# Side-chain swaps in a minibinder against a Bacillus subtilis DUF2247 protein

The target was a DUF2247 family protein from Bacillus subtilis: MKIALNTFKVHHVNDDWKTLYVGLKQGWINKIEVMNYAVEYLMNHPGVHQEEVLELAWGDKDDIEEAILNILRVEENSFYAIEKRKWRYVILLEVKSNYSDHAMELLSKLAEVYADMNYPKRYGGFYSLSSF

The starting design was a helical minibinder of 69 residues: SAADVAYWIFEQAIRRLRNNGPDSSIRLPPRTIRILRIIGRRAKNPRERRKVEEIAREVSVLLPRLRSR

A model of the two together, with the target as the first chain:
Amino acid sequence: MKIALNTFKVHHVNDDWKTLYVGLKQGWINKIEVMNYAVEYLMNHPGVHQEEVLELAWGDKDDIEEAILNILRVEENSFYAIEKRKWRYVILLEVKSNYSDHAMELLSKLAEVYADMNYPKRYGGFYSLSSF
Amino acid sequence: SAADVAYWIFEQAIRRLRNNGPDSSIRLPPRTIRILRIIGRRAKNPRERRKVEEIAREVSVLLPRLRSR
């Protein structure tokens, strides 16, 4: 399943480098989303010339997840579970928005999302959502 | 500003090429022109956009020379 980072803005949920890291790790976003975010980051922080952010914007890094961790300078365990819950919330909001007129389909999609939240080995539930 | 970011990116690209010396096969990072175009499109005013476009032209002129070395 692929989710645009703009979805966070639509639902008024804050997104940052932690959001990108988890989204990449879970397969919800791809390299292009990270590269575009890096360009926006450089433009919005003109007094901060971060070479690691520039290298992400260039698409020059082989290990993008490691590069994001280097930008964050915190341990993955300090944020991953919280950020993954934030992702699931945004996914639920997007599903609700897309299926609001189709009650049976909405209930079915919500059940898939809840199963994935409670049973991580059922990652296939999110693959079912990617059929949108 | 958009022009300041574009100039900084240009300087980093040039520094990377210089620091690797003439014996290196290192080339200008492939997305440099694409990034500069994105920055130019998002510039807040026409003056800033023109400055970014000028930087992008400088990169475009230099790219074949750097590759041929």

The site was a mostly helical stretch of the target, where Val39, Leu42, Met43, Leu54, Ala57 and Trp58 offered nonpolar surface among the acidic Glu40, Glu51, Glu55 and Asp60. The binder faced it with its first two helices.

All structures and outcomes came from comparing computed models, and none was measured. Each variant was judged against the parent sequence, meaning the best design at that point.

## I35V

Binder Ile35, in helix 2, lay against target Val39, Ala57 and Trp58. Once I35V was adopted, the binder was predicted to bind more tightly, and the swap was carried forward.

Valine kept the Val39 and Ala57 contacts but no longer reached Trp58. Binder Leu28 replaced Pro29 against that ring, binder Thr32 hydrogen-bonded to it, and binder Arg31 traded target Met35 for a salt bridge to Asp60. Removing a methyl group probably let the helix settle differently around Trp58.

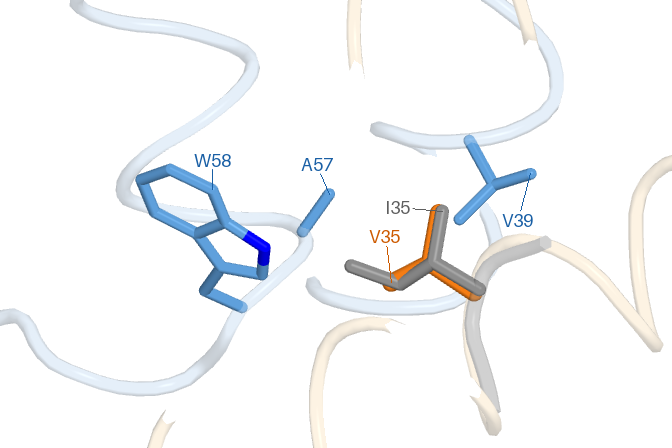
I35V beside target Val39, Ala57 and Trp58, with the old side chain gray, the new one orange and the target's residues blue. Dashes in these pictures mark polar contacts in a single prediction; the text follows the consensus of the predictions, so the two can differ.

## I38Q and V59A

Binder Ile38, in helix 2, touched target Val39, while binder Val59, in helix 3, had no stable contact with the target. The binder with I38Q and V59A was expected to bind far more avidly than the parent sequence, and both swaps were kept.

Gln38 still rested on Val39 and added a hydrogen bond to target Asn36, while Ala59 stayed out of the interface. Binder Arg34 gained a hydrogen bond to the target's Trp58 backbone, and binder Ile39 left target Val39. The new polar contacts are a plausible explanation, but neither swap was tested alone.

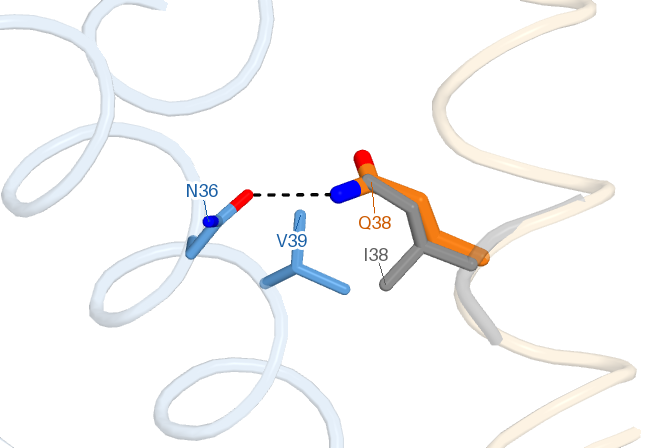
I38Q with target Asn36 and Val39.

## V35R

Binder Val35 sat against target Val39 and Ala57. When V35R was introduced, predicted binding was greatly weakened.

The model could not place this binder with confidence, so there were no contacts to interpret. A long, charged side chain presumably did not fit a spot where valine had outdone even isoleucine.

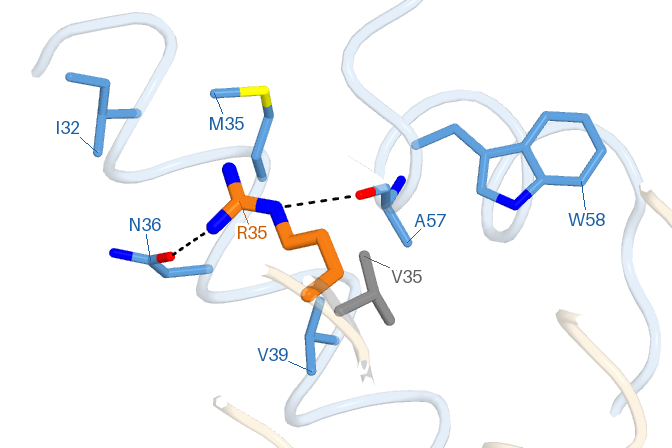
V35R among target Ile32, Met35, Asn36, Val39, Ala57 and Trp58.

## Q12V

Binder Gln12, in helix 1, leaned on target Leu54. With Q12V in place, the binder was predicted to bind about as before, and the parent sequence stood.

Valine touched target Glu51 as well as Leu54, and binder Arg15 and Arg16 formed salt bridges to Glu51. These may have added little because exposed ion pairs compete with water.

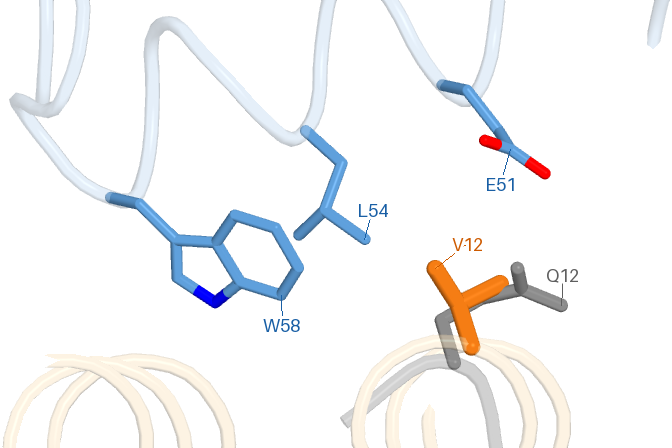
Q12V near target Glu51, Leu54 and Trp58.

## W8M

Binder Trp8, in helix 1, spanned target Gln50, Glu51 and Leu54. The W8M variant was expected to bind less avidly than the parent sequence and was set aside.

Methionine reached only Gln50. Binder Arg16 gained a salt bridge to Glu51, but binder Arg34 lost its hydrogen bond to the target's Ala57 backbone. A slim, flexible chain apparently could not cover the same surface as the broad indole.

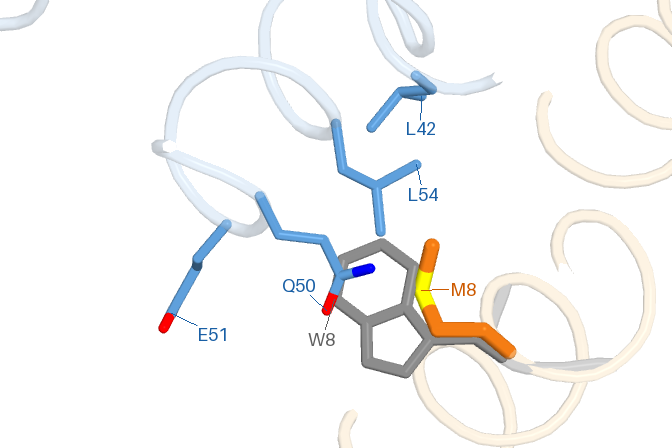
W8M with target Leu42, Gln50, Glu51 and Leu54.

## R16K

Binder Arg16, in helix 1, formed a salt bridge with target Glu55 and lay against Trp58. Introducing R16K left modelled binding essentially unchanged, and arginine stayed.

Lysine reproduced both interactions, suggesting that a positive charge on a long aliphatic stem was sufficient here.

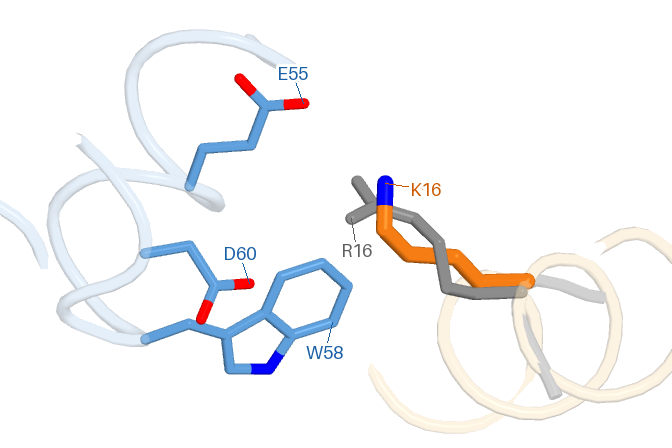
R16K beside target Glu55, Trp58 and Asp60.

## W8F

Binder Trp8, which covered target Gln50, Glu51 and Leu54, was changed to phenylalanine. With W8F, the binder was predicted to hold the target more loosely, so tryptophan remained.

Like methionine, phenylalanine kept only the Gln50 contact. Aromatic character alone thus seemed insufficient, and the reach of the fused rings was probably what mattered.

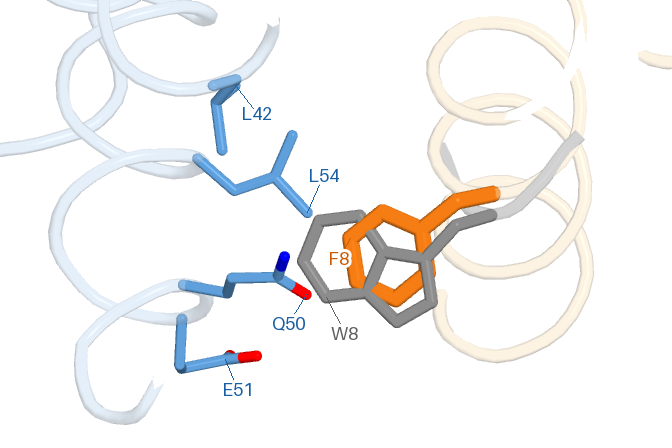
W8F with target Leu42, Gln50, Glu51 and Leu54.

## L28F

Binder Leu28, early in helix 2, rested on target Trp58. The binder with L28F was expected to bind less avidly than the parent sequence, and the swap was dropped.

Phenylalanine also rested on Trp58, so the contacts did not explain the loss. Leucine's shape may simply have fitted the indole better.

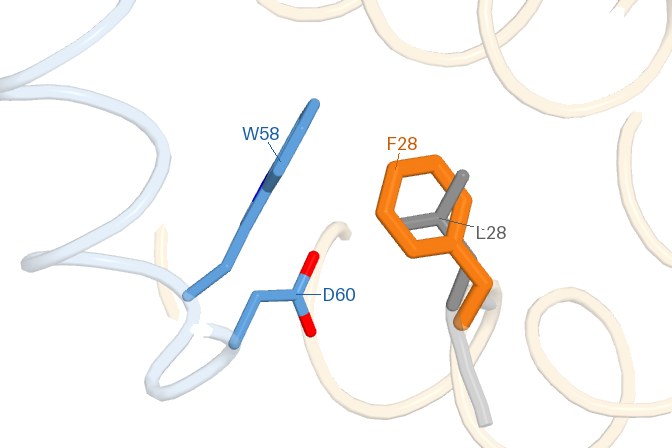
L28F next to target Trp58 and Asp60.

## Q12M

Binder Gln12, in contact with target Leu54, became methionine. When Q12M entered the parent sequence, computed binding was essentially unchanged, and the swap was not retained.

Methionine touched target Glu51 and Leu54, as valine had. With such different side chains faring alike, this position appeared tolerant, and extra hydrophobicity brought no evident benefit.

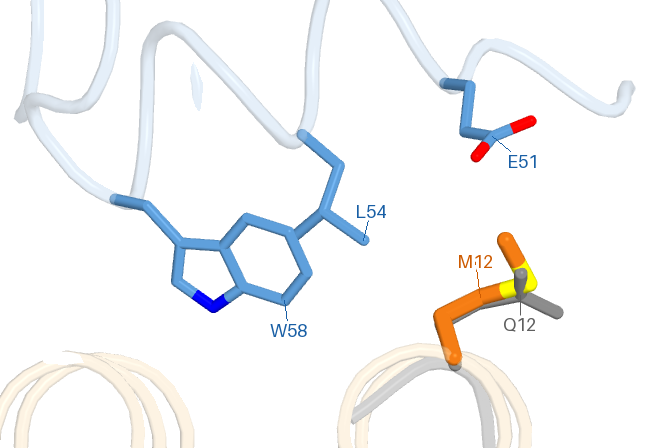
Q12M near target Glu51, Leu54 and Trp58.

## I9M and R31G

Binder Ile9, in helix 1, touched target Leu54, while binder Arg31, in helix 2, lay along target Trp58 and paired with Asp60. Once I9M and R31G were made, the binder was predicted to bind far more loosely, and neither was kept.

Met9 reached both Leu54 and Trp58, but Gly31 only grazed Trp58 and had no salt bridge. Binder Gln12, Arg16 and Arg27 found new partners in target Trp58, Glu51 and Asp62, respectively. Losing the arginine and putting flexible glycine in a helix were likely costs, though methionine could have contributed.

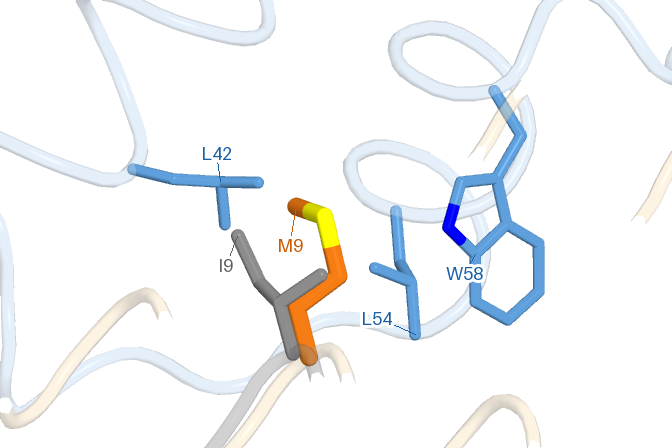
I9M with target Leu42, Leu54 and Trp58.

## V5F and I9F

In helix 1, binder Val5 contacted target Leu42, and binder Ile9 contacted target Leu54. The variant with V5F and I9F was expected to bind far less avidly than the parent sequence and was discarded.

Both rings kept those contacts, with Phe5 adding target Met43 and Phe9 adding target Ala57 and Trp58. Despite some gains elsewhere, binder Trp8 lost target Gln50, and binder Arg34 lost its hydrogen bonds to the target backbone. The combined bulk may have pushed the binder out of register.

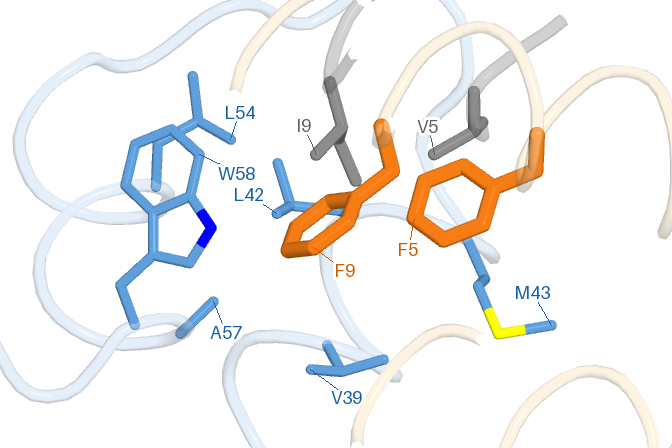
V5F and I9F among target Val39, Leu42, Met43, Leu54, Ala57 and Trp58.

## I9F and R42Y

Binder Ile9 sat on target Leu54, while binder Arg42, in helix 2, lay against target Glu40 and Met43 and formed a salt bridge with the glutamate. When I9F and R42Y were introduced, modelled binding fell sharply, and the parent sequence stood.

Phe9 touched target Leu42, Leu54 and Trp58, and Tyr42 touched target Val39, Glu40 and Met43, without the salt bridge. Other contacts formed, but binder Trp8 again lost target Gln50, and binder Arg34 let go of the target's Trp58 backbone. Crowding at position 9, the missing charge, or both could have been responsible.

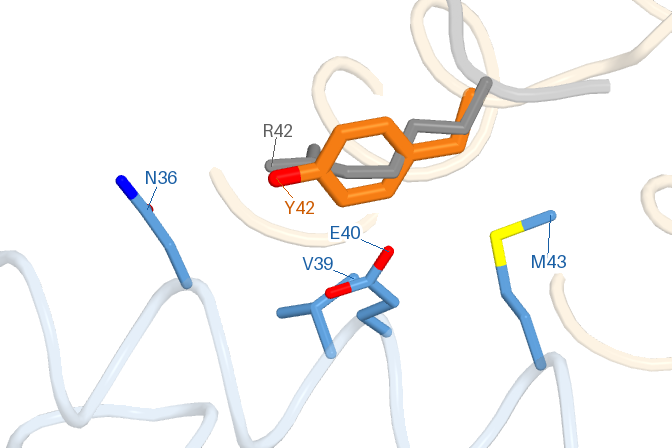
R42Y beside target Asn36, Val39, Glu40 and Met43.

## R31K

Binder Arg31 ran along target Trp58 and paired with Asp60. With R31K in place, the binder was predicted to bind much as before, and arginine was retained.

Lysine preserved both the packing and the salt bridge. As at position 16, length and charge seemed to count for more than the guanidinium group itself.

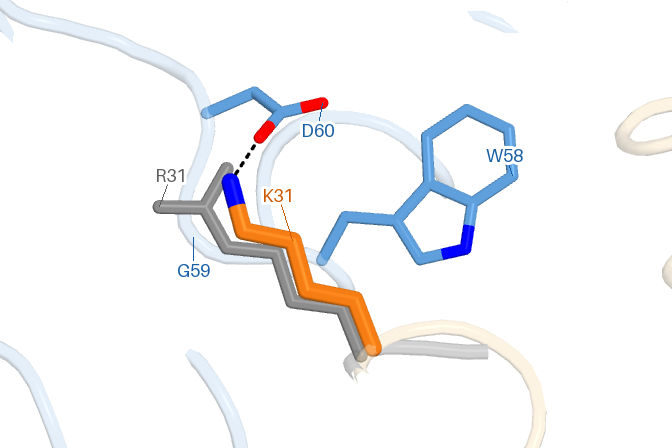
R31K with target Trp58, Gly59 and Asp60.

## V5K and L28K

Binder Val5 and Leu28 made nonpolar contacts with target Leu42 and Trp58, respectively. The binder with V5K and L28K was expected to bind far less avidly than the parent sequence, and both swaps were dropped.

Each lysine kept the original partner, and Lys28 added a salt bridge to target Asp60, so the contacts offered no clear explanation. Stripping water from a charge beside nonpolar surface may have been costly at either position.

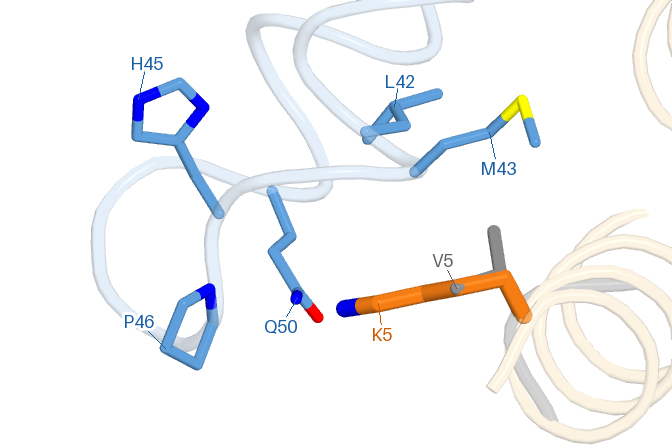
V5K near target Leu42, Met43, His45, Pro46 and Gln50.

## L28G and R31Y

Binder Leu28 and Arg31 both touched target Trp58, and the arginine also paired with target Asp60. Introducing L28G and R31Y greatly weakened predicted binding, and neither was carried forward.

Gly28 made no lasting contact, and Tyr31 merely brushed Trp58. The Asp60 salt bridge disappeared, although binder Arg15 gained one to target Glu51. Together the swaps probably left too much of Trp58 uncovered.

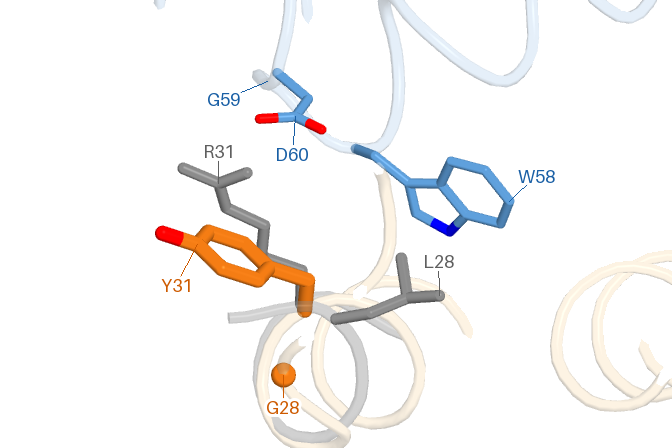
L28G and R31Y around target Trp58, Gly59 and Asp60.

## R34P

Binder Arg34, in helix 2, hydrogen-bonded to the backbone of target Ala57 and Trp58. Once R34P was made, the binder was predicted to bind more loosely, and the parent sequence was kept.

Proline had no persistent contact with the target. Binder Ile9, Gln12 and Pro29 moved onto Trp58, while binder Trp8, Leu28 and Arg31 lost target Gln50, Trp58 and Asp60, respectively. Besides removing the hydrogen bonds, proline may have distorted the helix.

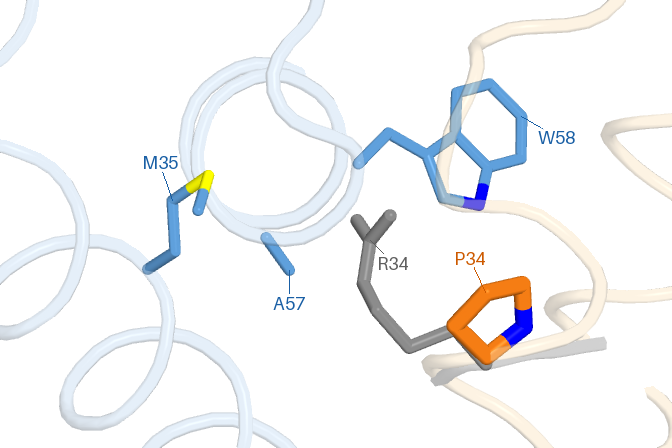
R34P beside target Met35, Ala57 and Trp58.

## The design with I35V, I38Q and V59A

The best design carried I35V, I38Q and V59A. Its interface was modelled with confidence, and it was predicted to bind far more tightly than the starting design.

Its sequence was: SAADVAYWIFEQAIRRLRNNGPDSSIRLPPRTIRVLRQIGRRAKNPRERRKVEEIAREASVLLPRLRSR

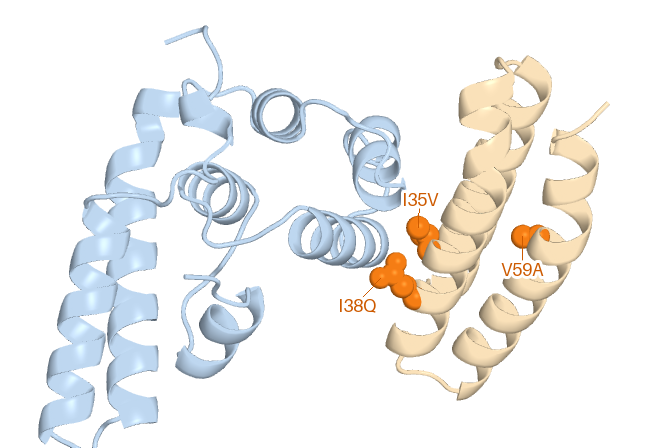
The whole final complex, with the target pale blue, the binder pale orange and the side chains from I35V, I38Q and V59A as orange spheres.

The predictions favored a binder that surrounded target Trp58, using leucine at binder position 28, hydrogen bonds from Thr32 and Arg34, and long positive side chains at 16 and 31. Arginine or lysine served at either of those positions, pairing with target Glu55 and Asp60, respectively. Further along helix 2, the favored design had a small valine at 35, a glutamine at 38 reaching target Asn36 and an arginine at 42 facing target Glu40, although 38 and 42 were changed only in paired swaps. On helix 1, tryptophan was preferred at 8, the compact Val5 and Ile9 were retained, and position 12 was permissive.

The predictions disfavored arginine at binder position 35, smaller side chains at 8, phenylalanine at 28 and proline at 34. They also disfavored paired swaps that put bulk at 5 and 9, put charge at 5 and 28, or removed packing from target Trp58. Several of those variants gained contacts and still fared worse, which suggests that close fit mattered more than added contact.